Designing a nanobody against chorismate mutase from Peptoniphilus coxii

The chosen site on this chorismate mutase mixes charge with nonpolar surface. Two helical stretches and the loop between them carry many glutamates, with a few basic, aliphatic and aromatic side chains among them. A binder must cover the nonpolar parts while compensating any charged group that it takes out of water. None of the binders described here has been made or assayed, and all structures and binding effects are computed predictions.

Target sequence: MERLRMEIDAIDDDVIRLLEKRFALSRAIGEEKKKEKREVKDGKRETFILEKIEKLAPEYNGEIALLYARLFELSRGLQA

Starting nanobody (VHH), 122 residues: QVQLVESGGGVVQAGGSLRLSCAASGSVSRIYAAAWYRQAPGNVRRLVAAIGRSPSSTNYEDSVRGRFTISRDNAENTVSLQMNSLKPEDTAIYYCNVLYLDSDDGLWYQSWGQGTQVTVSS

The predicted pose of the binder on its target:
Amino acid sequence: MERLRMEIDAIDDDVIRLLEKRFALSRAIGEEKKKEKREVKDGKRETFILEKIEKLAPEYNGEIALLYARLFELSRGLQA
Amino acid sequence: QVQLVESGGGVVQAGGSLRLSCAASGSVSRIYAAAWYRQAPGNVRRLVAAIGRSPSSTNYEDSVRGRFTISRDNAENTVSLQMNSLKPEDTAIYYCNVLYLDSDDGLWYQSWGQGTQVTVSS
């Protein structure tokens, strides 16, 4: 139990840091869209990510995709 | 917009069975993943079962493993939960949650059903 919790804690540290970076990039992408007055279709990007999830996560792709649905929603909000 | 319509809930005796259904209607192009959650009185909503891109990519909470089966019908954009050997502890409001592609804007959304009551009496 203690070892498994320590392993999860280390993973969570990495996940939190990567999410912080990912949201910062999402905001920066939104700023580039406004500056260039381009509308980039997020749907093709979202589909690409979901296809990658299936390939990288054969056991938990359902759970990970449902998590990414929230990331898509939040990312779209940061780019508005 | 897509509407999720849940059905199949009700009152059943312990040991009985129910089949919940969640049909996605409207501008739904396809479903990637779905899940069933439940919320007992005074408790938080908890995951019961999830299904991924493949119909065989399924996971269950321990208390329902072997009794419940999540499935999907991509032609009908429907997700189902077959619930066998029901126990009073299974009493809850059951919610479907679906990740779908909206044909109107080409974006992926996560949406919730309104919930359907399941009551298992002893």
């Amino acid at each position: 139990m203690e070892r498994l919790r320590m392993e999860i804690d280390a993973i969570d540290d990495d996940v939190i840091r990567l999410l912080e970076k990912r949201f910062a990039l999402s905001r920066a992408i939104g700023e580039e869209k406004k500056k260039e007055k381009r509308e980039v279709k997020d749907g093709k990007r979202e589909t690409f990510i979901l296809e990658k999830i299936e390939k990288l996560a054969p056991e938990y792709n359902g759970e990970i995709a449902l998590l990414y649905a929230r990331l898509f929603e939040l990312s779209r909000g940061l780019q508005a | 917009q897509v509407q999720l319509v849940e059905s199949g809930g009700g009152v059943v005796q312990a040991g009985g069975s129910l089949r919940l259904s969640c049909a996605a209607s409207g501008s739904v192009s396809r479903i990637y993943a779905a899940a069933w959650y439940r919320q007992a009185p005074g408790n938080v909503r908890r995951l019961v079962a999830a299904i991924g891109r493949s119909p065989s990519s399924t996971n269950y909470e321990d208390s329902v493993r072997g009794r419940f089966t999540i499935s999907r019908d991509n032609a009908e954009n429907t997700v189902s939960l077959q619930m066998n050997s029901l126990k009073p502890e299974d009493t809850a409001i059951y919610y479907c949650n679906v990740l779908y592609l909206d044909s109107d804007d080409g974006l992926w959304y996560q949406s919730w059903g309104q919930g359907t009551q399941v009551t298992v009496s002893s």

Residues are numbered sequentially along each chain, not by an antibody scheme, and the nanobody's binding loops are CDR1, CDR2 and CDR3. Every replacement is in the nanobody, and residues of the enzyme are labelled as the target's. Each mutant is built from and compared with the reference, the best design so far, which is initially the starting nanobody.

Mutant 1. A50H+L107S changes a CDR2 alanine that rests against target E63 and a CDR3 leucine that lies on target D42 and R76. Predicted binding is reduced, and the reference stays. The complex cannot be modelled with confidence, so crowding by histidine and loss of the leucine's surface remain only possibilities.

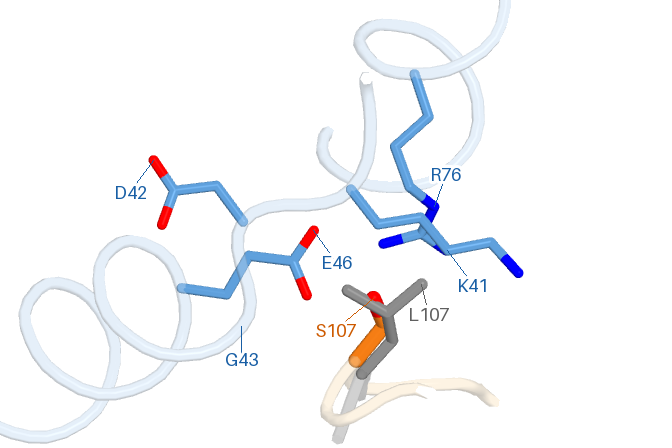
L107S near target K41, D42, G43, E46 and R76, with the old side chain gray, the new one orange and target residues blue. These views use one predicted model apiece and draw its polar contacts as dashes; only those that persist from model to model count as bonds in the text.

Mutant 2. In V28I+R53M, the CDR1 valine has no stable contact, while the CDR2 arginine forms a salt bridge with target E54 and a backbone hydrogen bond to target N61. Predicted affinity is higher, and this becomes the reference. I28 makes no lasting contact either, but M53 keeps the backbone bond and packs against target I53, E54 and N61. The nanobody shifts: its R30 now pairs with target E51 and E54, and its Y32 trades backbone bonds to the target for a hydrogen bond to E51. Methionine probably suits this partly nonpolar spot while R30 takes over the charge pairing, though neither replacement is tried alone.

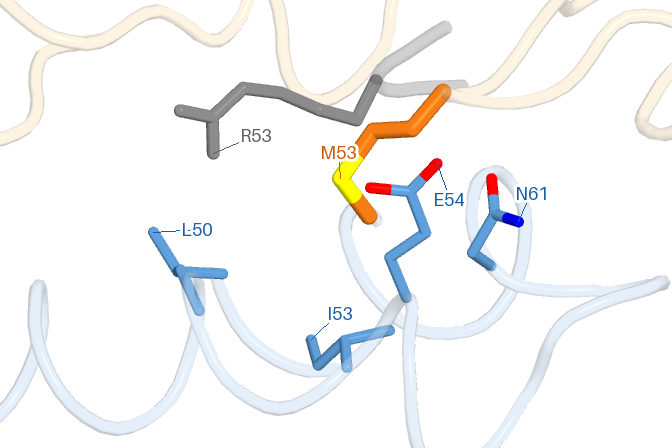
R53M beside target L50, I53, E54 and N61.

Mutant 3. S54R+W108S replaces a CDR2 serine at the edge of the interface and a CDR3 tryptophan that covers target E46, T47, L50, A69 and F72 and hydrogen-bonds to the first two. The pair is predicted to diminish binding greatly and is discarded. In a shifted pose, R54 pairs with target E54, which R30 releases. S108 makes hydrogen bonds but none of the ring's packing, a likely source of the loss.

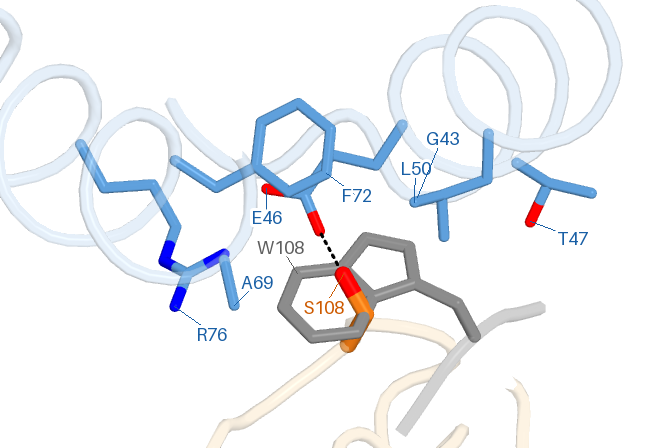
W108S among target E46, T47, L50, A69, F72 and R76.

Mutant 4. N59H alters a CDR2 asparagine that lies against target E63 and hydrogen-bonds to it. Predicted binding is improved, and H59 joins the reference. Histidine makes the same kinds of contact, so these do not explain the gain. Its flat ring may simply fit the glutamate better.

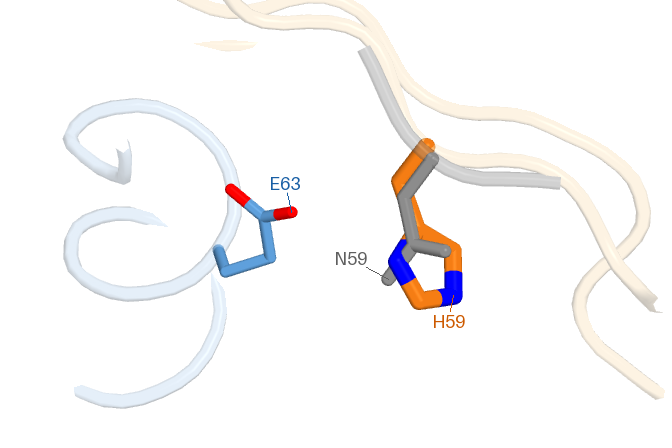
N59H next to target E63.

Mutant 5. G106L+W108V changes two CDR3 residues, a glycine that grazes target T47 and the tryptophan spanning target E46 to F72. Predicted affinity is much lower, and neither is kept. Neither new side chain holds a contact, and nanobody L107 leaves target G43 and K44. Valine may be too short to replace the ring, or leucine may disturb a loop shape that glycine allows.

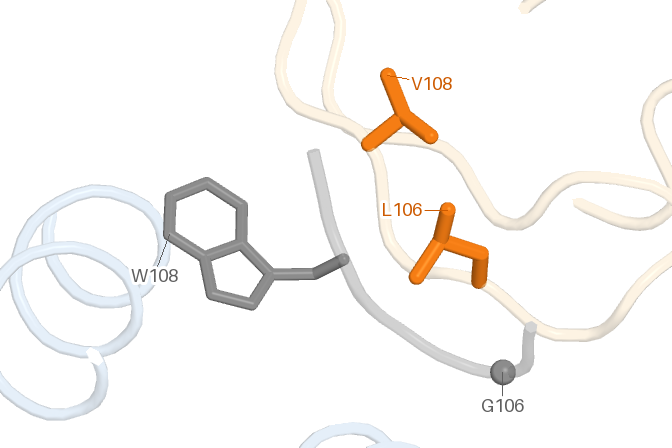
W108V and G106L, with the old binder laid onto the new pose and no target residue near enough to draw.

Mutant 6. R30K+L107Y exchanges the CDR1 arginine paired with target E51 and E54, and the CDR3 leucine now resting on target G43 and K44. Predicted binding is reduced, so the reference stands. K30 keeps both salt bridges and Y107 the same neighbours, while W108 loses its packing on target T47 and G106 gains a backbone bond to it. These small changes give no clear explanation.

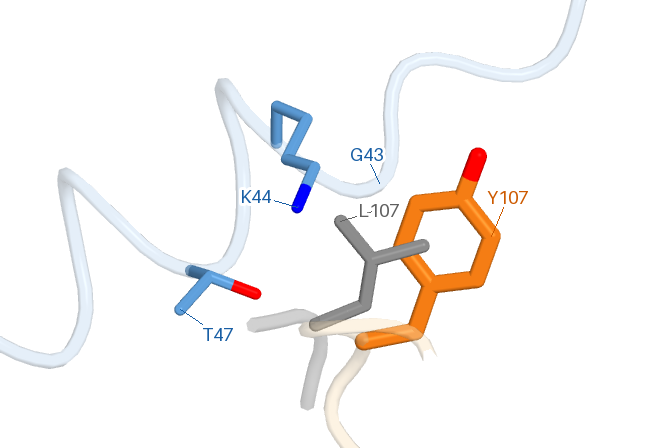
L107Y beside target G43, K44 and T47.

Mutant 7. G52L+L101R alters two residues with only marginal contacts, the CDR2 glycine near target N61 and G62 and the CDR3 leucine near target T47 and E51. Predicted affinity is far lower, and the pair is dropped. No reliable pose emerges. There may be no room for a side chain at position 52, but the arginine could also be responsible.

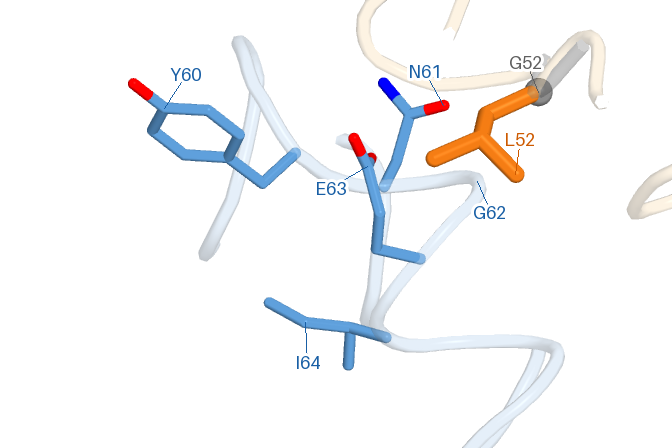
G52L, laid onto the earlier design's pose, near target Y60, N61, G62, E63 and I64.

Mutant 8. M53S+S57Y changes the methionine packed against target I53, E54 and N61, and a CDR2 serine that hydrogen-bonds to target N61 and the backbone of E59 and G62. This combination is predicted to diminish binding sharply and is not retained. S53 bonds to target N61 but no longer reaches I53, and Y57 lies on target P58 and E59 without the serine's bonds. Lost nonpolar contact and a bulky ring against the target loop could both contribute.

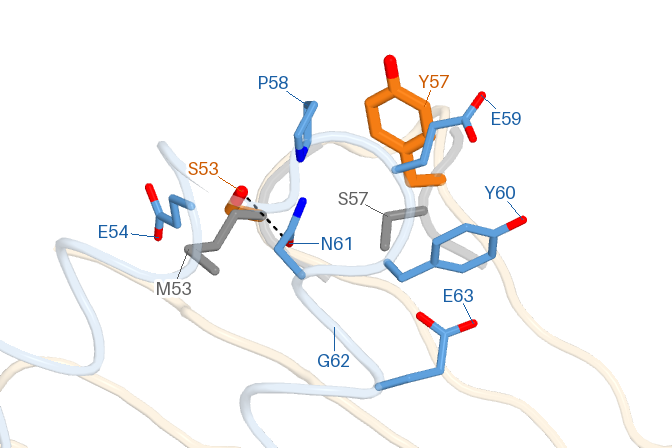
M53S and S57Y along target E54 and the stretch from P58 to E63.

Mutant 9. M53V+W108F puts smaller nonpolar residues in place of the methionine on target I53 and the tryptophan on target L50 and F72. Predicted binding is greatly reduced, leaving the reference as it was. With no dependable pose, the cause is uncertain. Valine lacks methionine's reach, and phenylalanine lacks the indole NH that can donate a hydrogen bond.

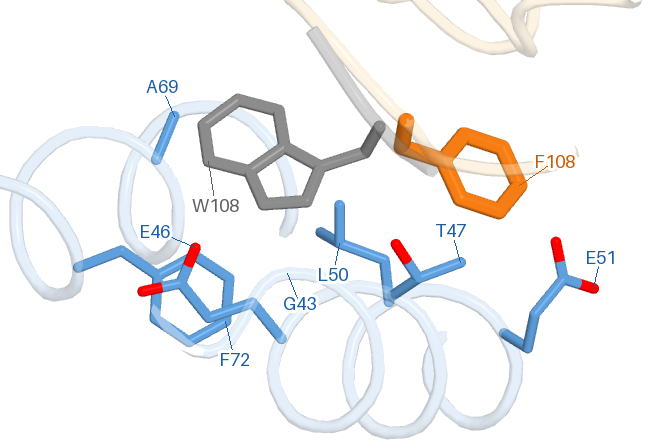
W108F, laid onto the earlier design's pose, near target E46, T47, L50, A69 and F72.

Mutant 10. W108T changes only the tryptophan that bonds to target E46 and T47 and covers L50, A69 and F72. Predicted affinity is much lower, and W108 stays. Threonine retains a hydrogen bond to target E46 but none of the packing, and nanobody R30 and Y32 both lose target E51. This single replacement shows that the tryptophan matters, probably because its broad ring also steadies the pose for CDR1.

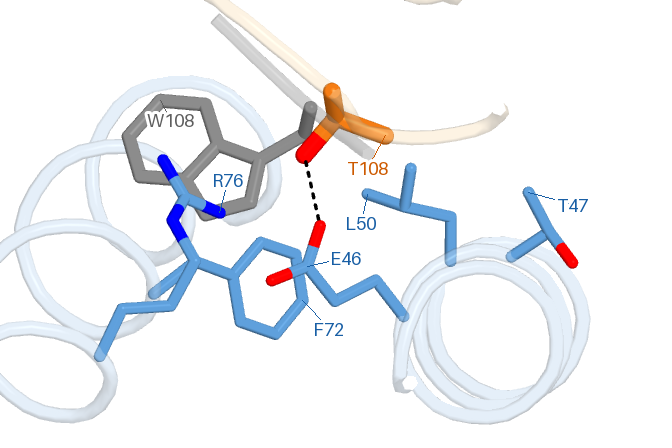
W108T, with the old binder laid onto the new pose, near target E46, T47, L50, F72 and R76.

Mutant 11. S57P+Q110E replaces the serine bonded to target E59, N61 and G62, and a CDR3 glutamine that has no persistent contact in the reference. The pair is predicted to boost binding, and both are carried forward. E110 forms a salt bridge with target R70, and P57 packs on target E59 and N61. Nearby, nanobody S54 gains backbone bonds to target E54 and N61, and P55 settles on target P58. Proline may hold CDR2 in a fitting shape, but its share cannot be separated from that of the new charge pair.

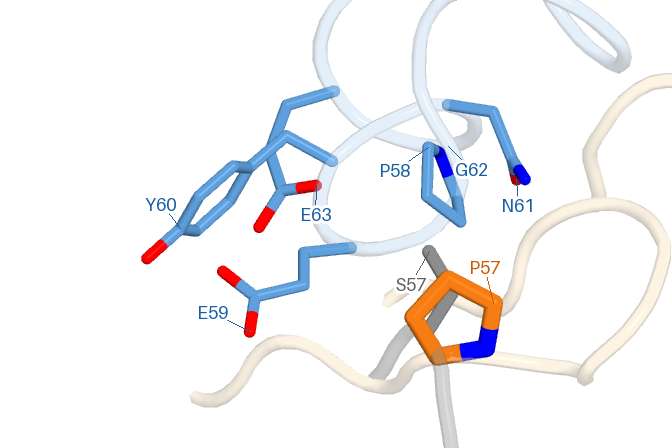
S57P against target P58, E59, Y60, N61, G62 and E63.

Mutant 12. P57N+W108Y changes the proline on target E59 and N61 together with the tryptophan on target L50, A69 and F72. Predicted binding is much reduced, and both original residues stay. Y108 preserves most of the ring's contacts and bonds to target R76, but misses A69. N57 bonds to the target loop, yet the S54 backbone bonds and the P55 contact disappear. A looser CDR2, a smaller ring or both may be the cause.

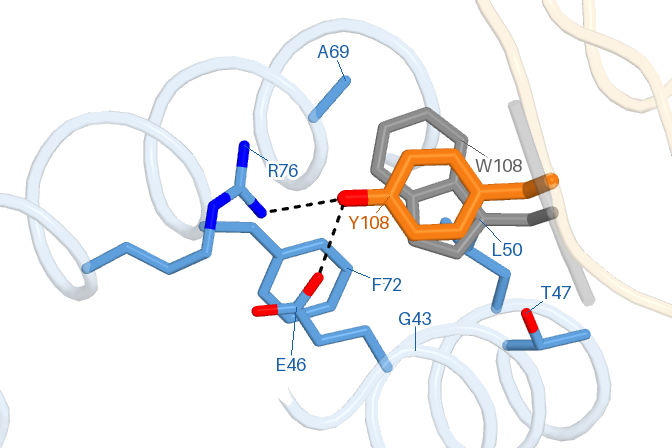
W108Y among target E46, T47, L50, A69, F72 and R76.

Mutant 13. R30G+Y32I replaces two CDR1 residues, the arginine bridging target E51 and E54 and the tyrosine that packs on target L50 and E51 and bonds to the latter. Predicted affinity is far lower, and the mutant is set aside. G30 holds no contact and I32 touches only target L50. CDR1 thus offers the two glutamates no polar partner, which plausibly accounts for the loss.

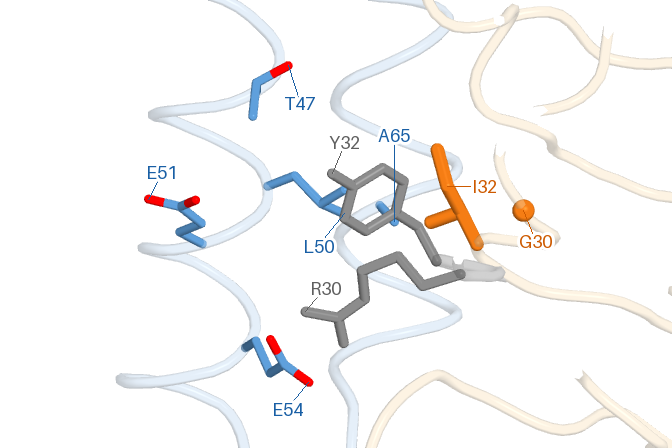
Y32I and R30G facing target T47, L50, E51, E54 and A65.

Mutant 14. P55N alters the CDR2 proline lying on target P58. It is predicted to diminish binding, so P55 remains. Asparagine finds no steady partner, S54 loses both backbone bonds, and P57 comes off target E59. The effect on its neighbours suggests that this proline shapes the loop as well as supplying contact.

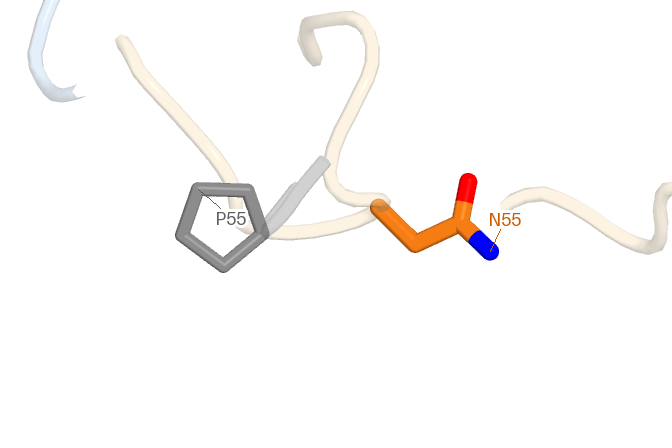
P55N, with the old binder laid onto the new pose and no target residue close enough to show.

Mutant 15. Y32H+G52N changes the tyrosine on target L50 and E51 and the glycine just reaching target N61 and G62. Predicted binding is greatly reduced, and the reference holds. The pose is too uncertain to interpret. As in mutant 7, a side chain at position 52 may be poorly tolerated, although the shorter ring at 32 could matter too.

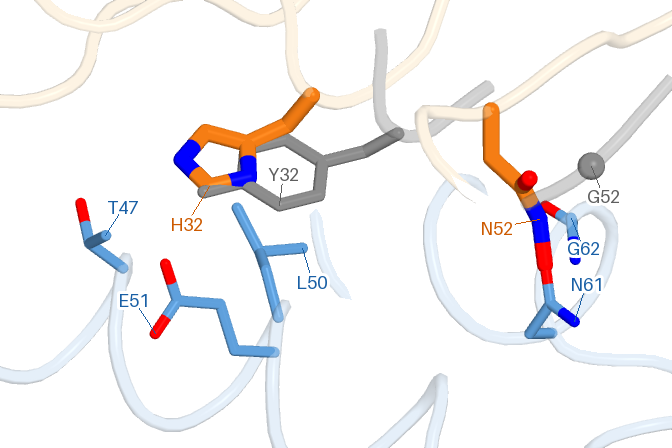
Y32H and G52N near target T47, L50, E51, N61 and G62.

Mutant 16. S54Y replaces the serine whose backbone bonds to target E54 and N61. Predicted binding is essentially unchanged, and the reference keeps serine. Tyrosine preserves both bonds and adds packing on target E54 to no evident benefit, suggesting that this position works mainly through its backbone.

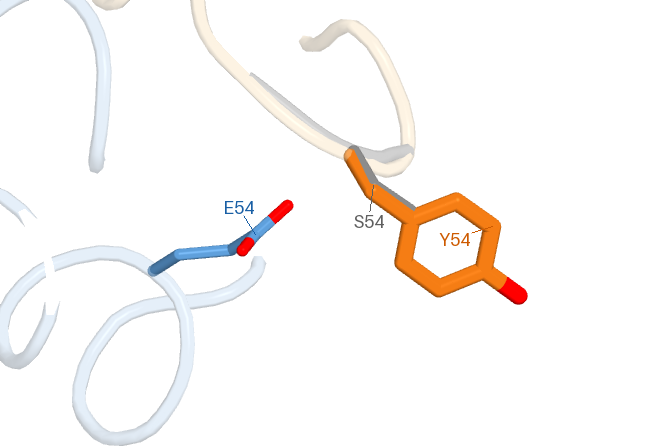
S54Y beside target E54.

Mutant 17. R30H+E110Y replaces the arginine paired with target E51 and E54 and the glutamate paired with target R70. Predicted affinity is much lower, and neither is adopted. No trustworthy pose is obtained, but exchanging two charged side chains for largely neutral ones would be expected to cost their salt bridges.

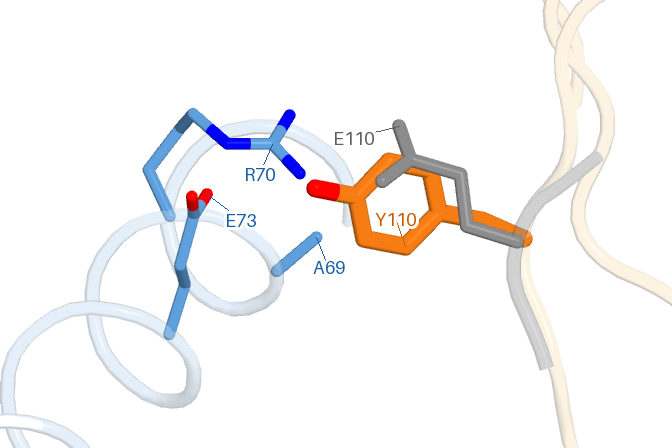
E110Y, laid onto the earlier design's pose, near target A69, R70 and E73.

Mutant 18. M53Y+E110K changes the methionine on target I53, E54 and N61 and reverses the charge facing target R70. The pair is predicted to diminish binding strongly and is rejected. Y53 bonds to the backbone of target L50 and reaches A65 but loses I53, while nanobody S54 loses its bond to target E54. K110 pairs with target E73 in place of R70. These new contacts apparently do not make up for the old ones.

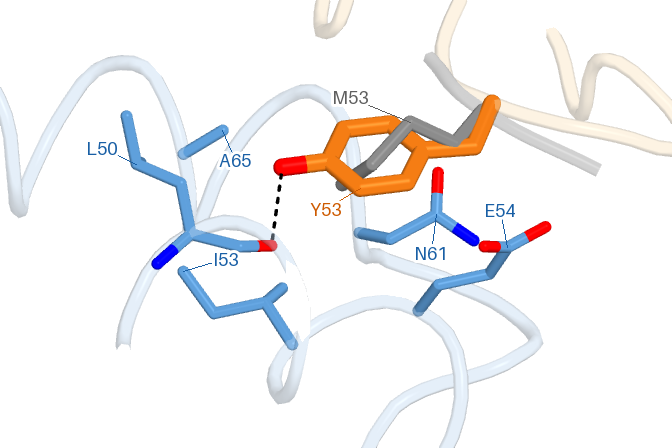
M53Y among target L50, I53, E54, N61 and A65.

Mutant 19. R30H alone replaces the arginine that bridges target E51 and E54. Predicted binding is reduced, and R30 stays. Histidine, shorter and mostly uncharged, only brushes target E54, so the lost salt bridges are the likely cause. The drop is smaller than in mutant 17, implying that E110Y adds a penalty there.

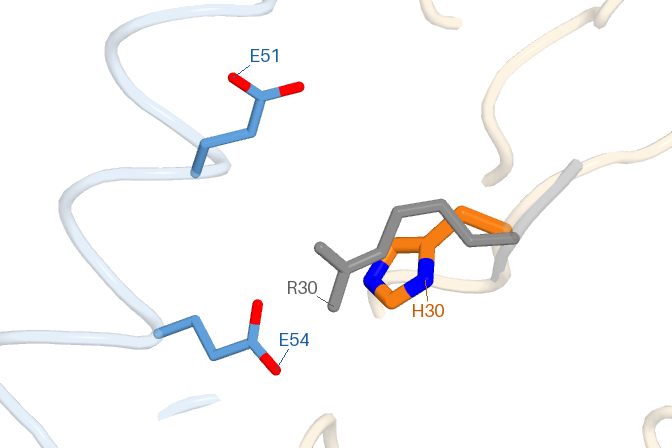
R30H opposite target E51 and E54.

The best design overall is mutant 11, which carries V28I+R53M+S57P+N59H+Q110E. Its predicted affinity is far higher than that of the starting nanobody, and its interface is modelled with confidence.

Final sequence: QVQLVESGGGVVQAGGSLRLSCAASGSISRIYAAAWYRQAPGNVRRLVAAIGMSPSPTHYEDSVRGRFTISRDNAENTVSLQMNSLKPEDTAIYYCNVLYLDSDDGLWYESWGQGTQVTVSS

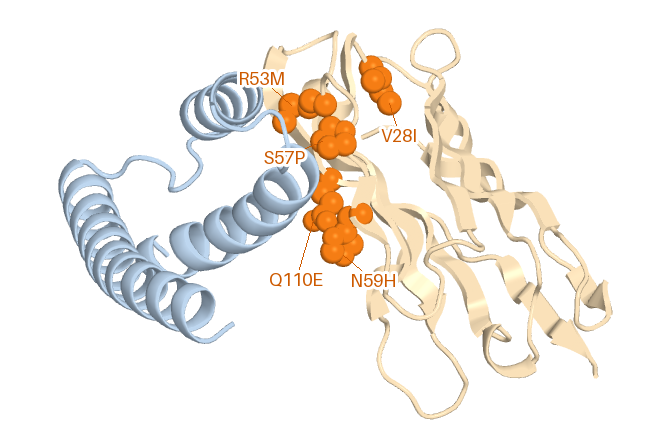
The whole final complex, with the target pale blue, the binder pale orange and side chains that differ from the start as orange spheres.

On the nonpolar patch around target L50, A69 and F72, the predictions favor tryptophan at nanobody position 108, where it also hydrogen-bonds to target E46 and T47. Every mutant lacking it has much lower predicted affinity, though only threonine is tried alone. Nanobody A33 and L99 extend the nonpolar cover over target A65, L66 and A69.

For the charged groups, the predictions favor R30 and Y32 opposite target E51 and E54, H59 against target E63, and E110 opposite target R70. Along target I53 and the P58 to N61 loop, they favor a flexible nonpolar M53 and prolines at 55 and 57, with position 54 accepting serine or tyrosine. Single replacements support R30, P55, H59 and W108 directly, while the other preferences rest on paired changes.

The predictions argue against shrinking W108, removing the charge at 30 or replacing P55 with asparagine. Less certainly, they disfavor a side chain at 52 and the loss or reversal of the charge at 110. A new salt bridge or hydrogen bond is no assurance of better predicted binding when existing packing is given up with it.